The target is a bacterial nucleotidyltransferase, or possibly one domain of it.

Target sequence: MNKEFYSLDEKERKRIIDEIRKILQEEENIIFAYLYGSFLNALSFRDIDIGIYLNKIDEKNIEELELKMIKEISKKINLPFEIIDLRVLNYAKNSFLNNIFRTGLLLFTRDEKFLTDLIETTSLEAISNEYISYLSLKELLP

Starting antibody Fv, its heavy (H:) and light (L:) chains each numbered sequentially: VH: QVQLVQSGAEVKKPGASVKVSCKAFGYSSGIDEFHWVRQAPGQGLEWVGWISLSPPMTNYAQKFQGRVTMTRDTSISTAYMELSRLRSDDTAVYYCARINYSLSGFHIWGQGTMVTVSS VL: DIQMTQSPSSVSASVGDRVTIACRASESVSNELNWYQQRPGKAPQLLIYAASKLQSGVPSRFSGSGSGTDFTLTINSLQPEDFATYYCQQLDFFYSTFGGGTKLEIK

Folding the sequences together gives this model.
Amino acid sequence: MNKEFYSLDEKERKRIIDEIRKILQEEENIIFAYLYGSFLNALSFRDIDIGIYLNKIDEKNIEELELKMIKEISKKINLPFEIIDLRVLNYAKNSFLNNIFRTGLLLFTRDEKFLTDLIETTSLEAISNEYISYLSLKELLP
Amino acid sequence: QVQLVQSGAEVKKPGASVKVSCKAFGYSSGIDEFHWVRQAPGQGLEWVGWISLSPPMTNYAQKFQGRVTMTRDTSISTAYMELSRLRSDDTAVYYCARINYSLSGFHIWGQGTMVTVSS
Amino acid sequence: DIQMTQSPSSVSASVGDRVTIACRASESVSNELNWYQQRPGKAPQLLIYAASKLQSGVPSRFSGSGSGTDFTLTINSLQPEDFATYYCQQLDFFYSTFGGGTKLEIK
């Protein structure tokens, strides 16, 4: 399936962001949600990137939840469901999660303390990874 | 935990500009959004606008479009509101407030900054 | 912009009375409506969020109800500390509007 470029003005993007927030916030299993990627800051975009963090992981129901949310969002914003890239963040790699926390737009959280603790932990792990990489490079010099 | 501390009172002449600051203290990393609300003496609350510190986004009430500019300095966790072409009816206390995402309401407010516009 | 119409603009009441304050939105805001209390010289304080949910530490004599366009704040058995000005607020992600306020005065 070919992805098309979309161009929406700032007012329409803001309206779409708020509609996405309302839909996701009704789902009780979502602790927090972020919007990230080119939809936030590029003149055109191919998809809308959404990250959700779940309170309870039920592996057999994750795909159902993702599809449900994508369909509801697509219908509400009147754009094809294929452009909605919705990801569960609970197993995301540190570098990916850190990038979302640094550059993404928080849509909502049900637990601010949990989120801020996770942001801090994710940032500290990123710093530690840089130091480990530095140490690995030093081993090339003896 | 989070506290908002605003700059001090200002006295300005009509036609001037004013820039009010709001510095966040405490635990708020990655949740850096501020609302500005004003209140003229003896009057009600009036929403002025909203700014996200990261990503950088703003939205202003239509009444203030073209006269208000909200900016930020993320290195010092500070938001700014600048109002230009001041008139006597801009005399008000200007508050910054932080949304609580769990409550969808302003549960943390700055102490307010009195701006007086007089000849 | 959404307009928030609050009534009455003032109420005189006695300690122990029941008071109801109304707020009407010019278009549906679902349940995205908050109530604030403001004492003279102080910043507003959040009382009710999501139309009907009490903020932590708010006495149970305060209650909110409504959805869509018509909302009410009810104060049962007024106490001396309840004499203040009350505001409703519509708040979505990017925008907010306050009602004009209701001053609650002691009779």

All structures and shifts in binding described here are computed predictions, with nothing measured at the bench.

The first variant combines H:S29->D, H:N100->S and L:F94->V, and the modeled complex suggests much looser binding than the starting design. Beforehand, H:S29 only grazes target T116 and I119, and H:N100 grazes target E112, while L:F94 in CDR-L3 rests against K14 and I17 on a target helix. The variant cannot be placed reliably, so its new contacts are unknown. Valine may be too short to cover that helix, but the other changes could share the blame.

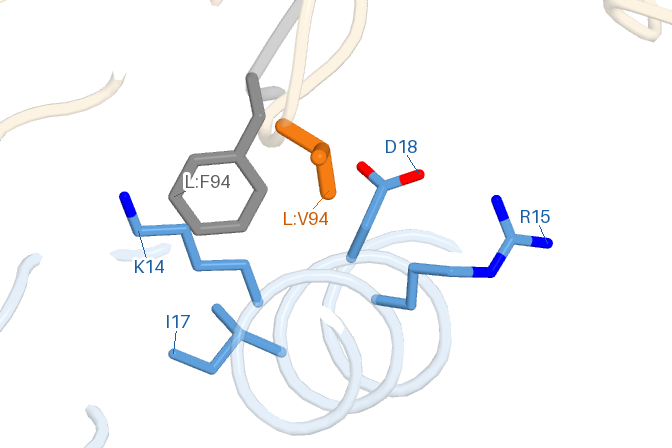
L:F94->V beside target K14, R15, I17 and D18, with the old side chain gray, the new one orange and target residues blue. Throughout, dashed lines are the polar contacts of just the one model drawn; the discussion ignores those that don't recur across predictions.

For H:R98->M with L:F93->R and L:F94->T, the predicted call is far worse, and no dependable pose emerges. Methionine cannot keep the salt bridge from H:R98 to target E112. L:F93 lies across target I17, D18, R21 and the strand leucines L105 to L107, so arginine brings charge to a largely greasy patch, while threonine removes the neighboring ring. Any of these could be costly.

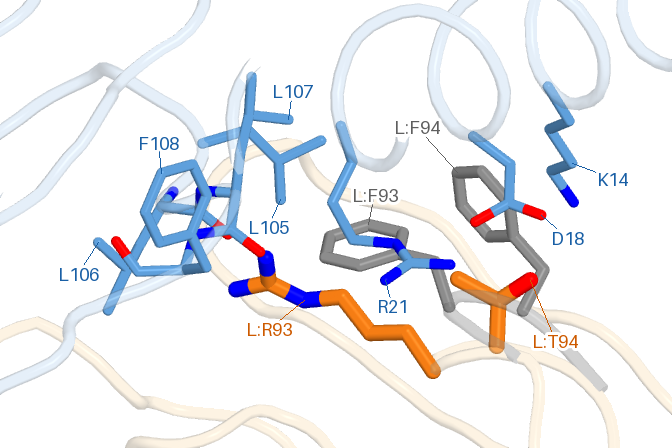
L:F93->R and L:F94->T, overlaid on the earlier pose, with target K14, D18, R21 and L105 to F108.

With H:S54->T, H:R98->G and H:I99->A, modeled binding drops steeply. In the starting design, H:S54 hydrogen-bonds to the backbone of target R102, and H:I99 has no consistent contact. The variant's placement is uncertain, but glycine necessarily gives up the bridge to target E112 and may make CDR-H3 floppier. Both variants lacking H:R98 fare badly, though neither isolates it.

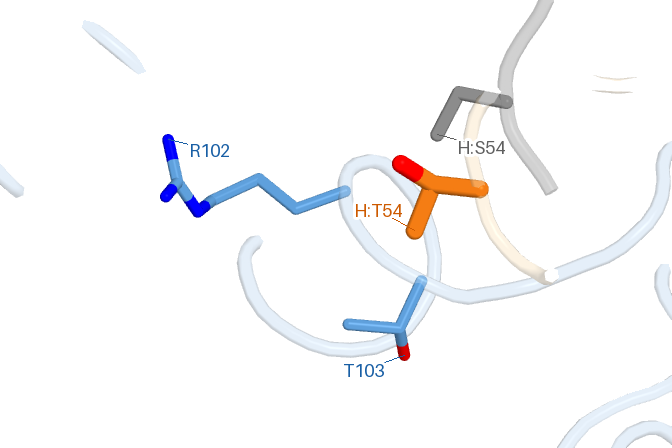
H:S54->T next to target R102 and T103.

H:S102->L alone is flagged as sharply down in predicted affinity. This CDR-H3 serine hydrogen-bonds to the backbone of target T109 and R110, where a strand runs into a loop. With leucine, no trustworthy complex is found. Its side chain cannot form hydrogen bonds, which suggests that this stretch of backbone needs a polar partner.

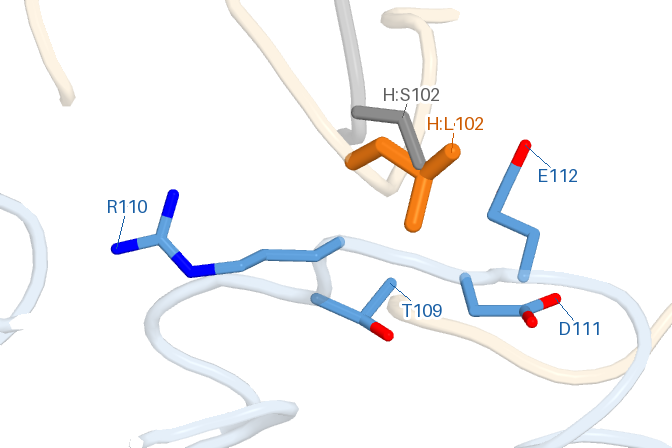
H:S102->L, overlaid on the earlier pose, with target T109, R110, D111 and E112.

Modeling suggests that L:F94->Y greatly loosens binding. The change merely adds a hydroxyl to the ring lying on target K14 and I17, yet the antibody no longer settles into a clear position. One possibility is that the polar tip meets nonpolar surface and finds no partner, but there are no new contacts to confirm this.

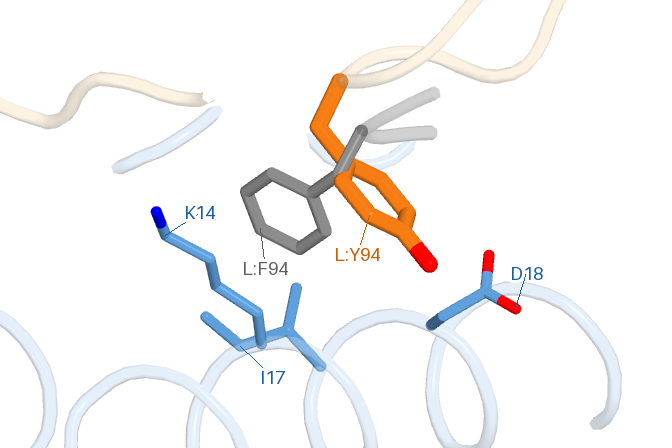
L:F94->Y against target K14, I17 and D18.

For H:P55->I, H:T58->Q and H:S102->E, the computed call is no real difference, so the starting sequence remains the working design. H:I55 keeps proline's contact with target L105 but loses L40. H:Q58 preserves a bond to target K14, made through its own backbone, and H:S54 loses its bond to target R102. H:E102 trades serine's bonds for one to the backbone of target E112 and lies along R110 to E112, close to the like charge of D111. A larger polar residue can evidently fit here, although gains and losses may be canceling.

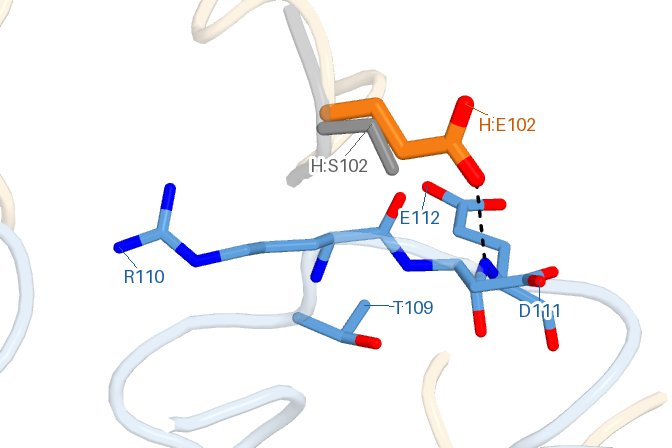
H:S102->E alongside target T109 to E112.

With L:F93->L, predicted binding rises, and this becomes the working design. The phenylalanine spans target I17, D18, R21 and L105 to L107, whereas the leucine sits against D18 and hydrogen-bonds to it through its own backbone. Next door, L:F94 now reaches target L105. The smaller residue may let CDR-L3 seat more comfortably, even though it covers less of the target itself.

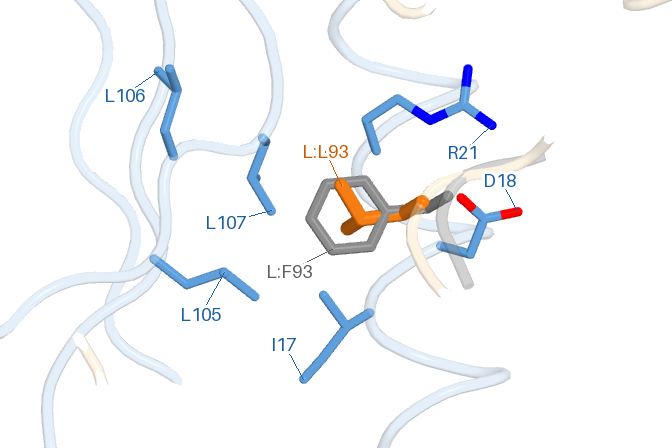
L:F93->L among target I17, D18, R21 and L105 to L107.

H:E33->Y, H:S104->Y and L:F94->W together are flagged as up in predicted affinity, and all three join the working design. H:E33 only brushes target L105 and L106, while H:Y33 presses against both and bonds to the backbone of L106. H:S104 has no stable contact, while H:Y104 reaches target R21, L107 and F108 and bonds to the backbone of L107. Tyrosine seems well suited to this strand, with a ring for its hydrophobic side chains and a hydroxyl for its main chain.

L:W94 retains the packing on target K14, I17 and L105 and adds a hydrogen bond to the backbone of K14. Its ring NH sits differently from a tyrosine hydroxyl, which may be why it finds a partner. Elsewhere, H:P55, H:M57 and H:Y101 pick up contacts with target T103, L40 and F108 respectively, and H:T58 loses its bond to K14. The gain belongs to the set, since no change is tested alone.

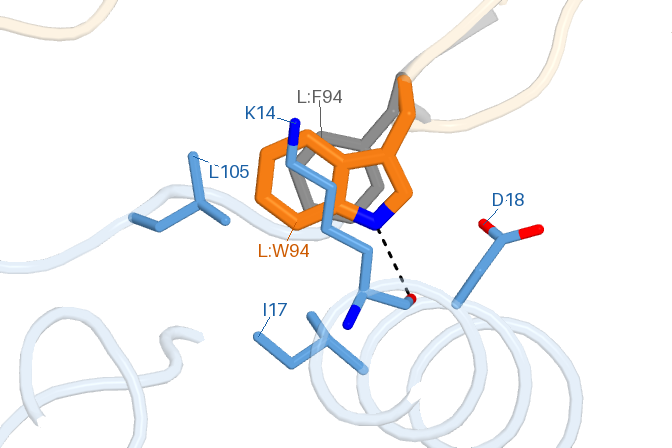
L:F94->W with target K14, I17, D18 and L105.

The prediction for L:D92->L is far looser binding than the working design. The aspartate touches target D18 despite their like charges, so removing the acid looks attractive, yet the leucine variant has no reliable placement. The contacts do not explain this. Aspartate may support the loop's shape or suit a partly exposed position.

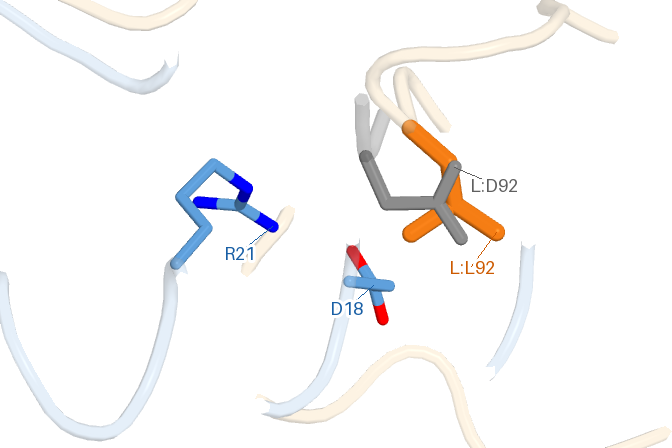
L:D92->L near target D18 and R21.

For H:P55->S, H:Y101->Q and H:S102->T, the modeled call is far worse. H:P55 covers target T103 to L105, whereas serine keeps only T103. H:Y101 lies on target L106 and F108 and bonds through its backbone to E112, and both it and H:S102 pair backbone to backbone with T109. Their replacements only skim the target. H:Y33 also loses its packing on L106, H:I31 slips off T116 and H:S54 loses its bond to R102. H:M57 gains target L105, but H:D32 approaches the like charge of E112. The damage appears to spread across all three heavy-chain loops.

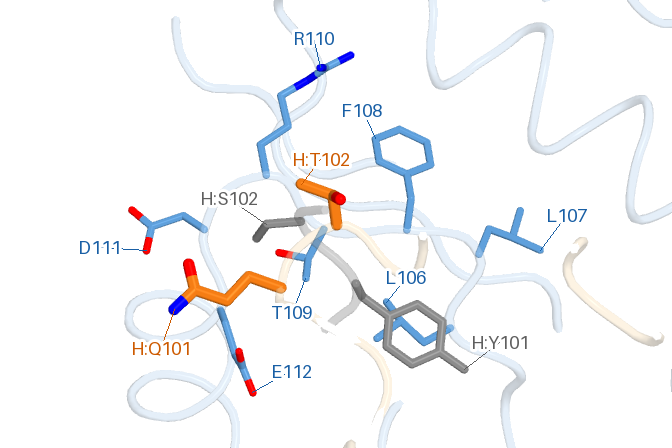
H:Y101->Q and H:S102->T along target L106 to E112.

With H:Y101->Q and H:S102->T paired instead with L:E32->Y, computed binding drops, though less severely. H:Q101 keeps target L106 and the bond to E112 but loses F108. H:T102 still bonds to the backbone of target T109 and touches R110, yet neither position keeps its backbone pairing with T109. L:Y32 rests on target R21 and K22, giving up glutamate's salt bridge to R21 along with its unfavorable closeness to D18. Contacts from H:P55 to target T103 and from L:L93 to target L107 also disappear. The shared CDR-H3 changes are a plausible cause of both setbacks, but they are never tested on their own.

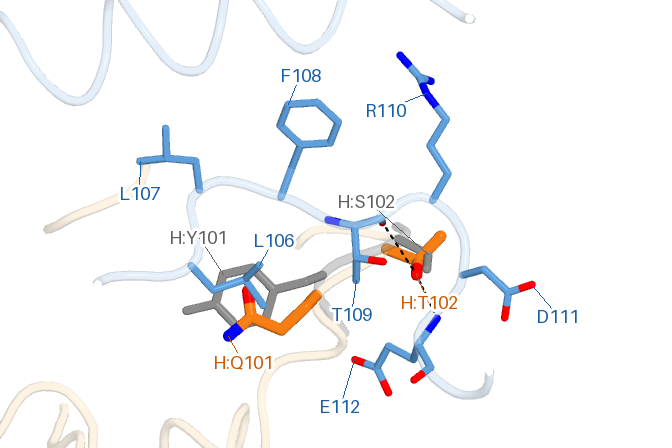
H:Y101->Q and H:S102->T facing target L106 to E112.

H:I31->L, H:Y33->R and L:E32->A are flagged as far down in expected affinity, and the antibody adopts a different pose. H:I31 nestles among target L106, E112, L115 and T116, whereas H:L31 ends up on L105, paired with the backbone of R102. H:R33 loses tyrosine's hold on the strand and merely brushes target L40, and L:A32 has no lasting contact to replace the salt bridge. Arginine probably suits the leucine-rich strand poorly, but the rearrangement obscures each change's role.

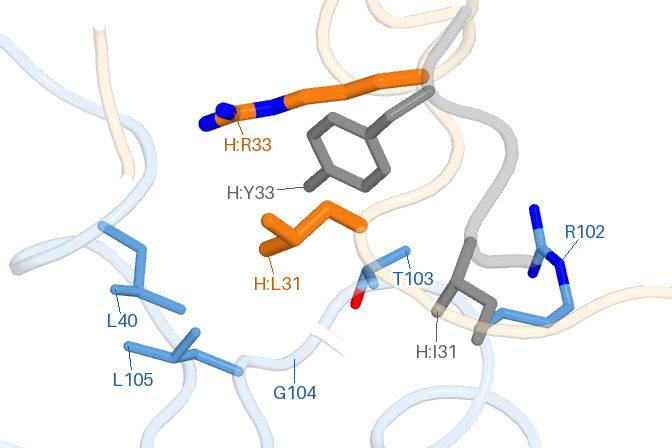
H:I31->L and H:Y33->R, with the old binder overlaid on the new pose, near target L40 and R102 to L105.

The modeled complex suggests that H:S54->W leaves binding about the same, and the working design keeps serine. The hydrogen bond to the backbone of target R102 gives way to glancing contact with F101 and R102. That bond therefore seems dispensable, and the large ring finds little to cover.

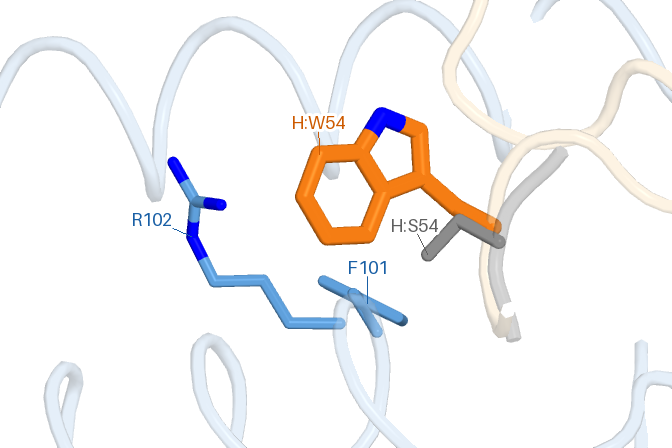
H:S54->W beside target F101 and R102.

For H:I31->Y, the predicted call is no appreciable difference, so isoleucine stays. Tyrosine touches the same target residues, L106, E112, L115 and T116, and adds a hydrogen bond to E112. The site accepts a larger side chain, but the new bond may only repay the cost of displacing water.

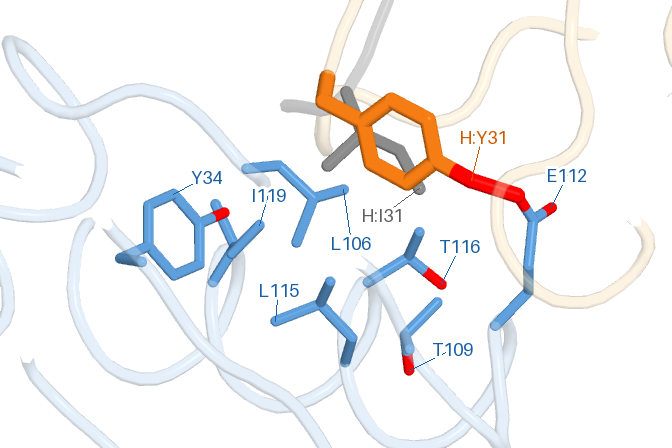
H:I31->Y among target Y34, L106, T109, E112, L115, T116 and I119.

The best design overall carries H:E33->Y, H:S104->Y, L:F93->L and L:F94->W. It is predicted to bind far better than the starting design, with a confidently modeled interface.

Final sequence: VH: QVQLVQSGAEVKKPGASVKVSCKAFGYSSGIDYFHWVRQAPGQGLEWVGWISLSPPMTNYAQKFQGRVTMTRDTSISTAYMELSRLRSDDTAVYYCARINYSLYGFHIWGQGTMVTVSS VL: DIQMTQSPSSVSASVGDRVTIACRASESVSNELNWYQQRPGKAPQLLIYAASKLQSGVPSRFSGSGSGTDFTLTINSLQPEDFATYYCQQLDLWYSTFGGGTKLEIK

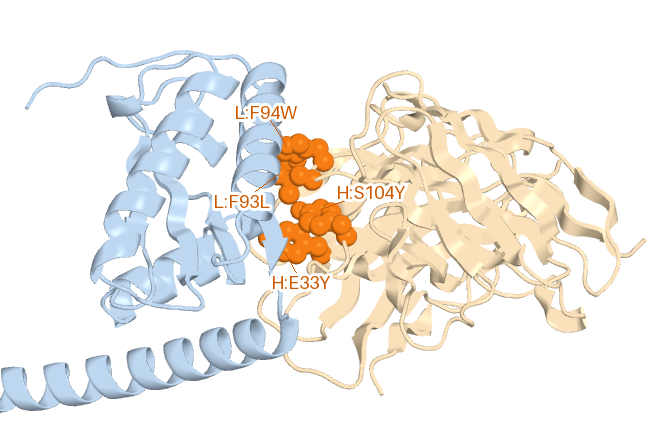
The whole final complex, with the target pale blue, the binder pale orange and side chains that differ from the start as orange spheres.

The predictions favor a binder that covers the hydrophobic side chains of the target's L105 to T109 strand while hydrogen-bonding to its backbone. Tyrosines at H:33, H:101 and H:104 serve this purpose, supported by a polar residue at H:102, where serine is the safest choice. H:P55 covers one flank, and isoleucine or tyrosine at H:31 covers the other. Against the target helix bearing K14, I17 and D18, the preferred pair is leucine at L:93 and tryptophan at L:94. The salt bridges from H:R98 to target E112 and from L:E32 to target R21 look worth keeping, although neither is tested alone, while H:54 has room for variation.

The clearest things to avoid, according to the predictions, are leucine at H:102 or L:92 and tyrosine at L:94. Combined changes also cast doubt on small residues at L:94, arginine at H:33 or L:93, and substitutions at H:101 and H:102 that disturb their backbone pairing with target T109.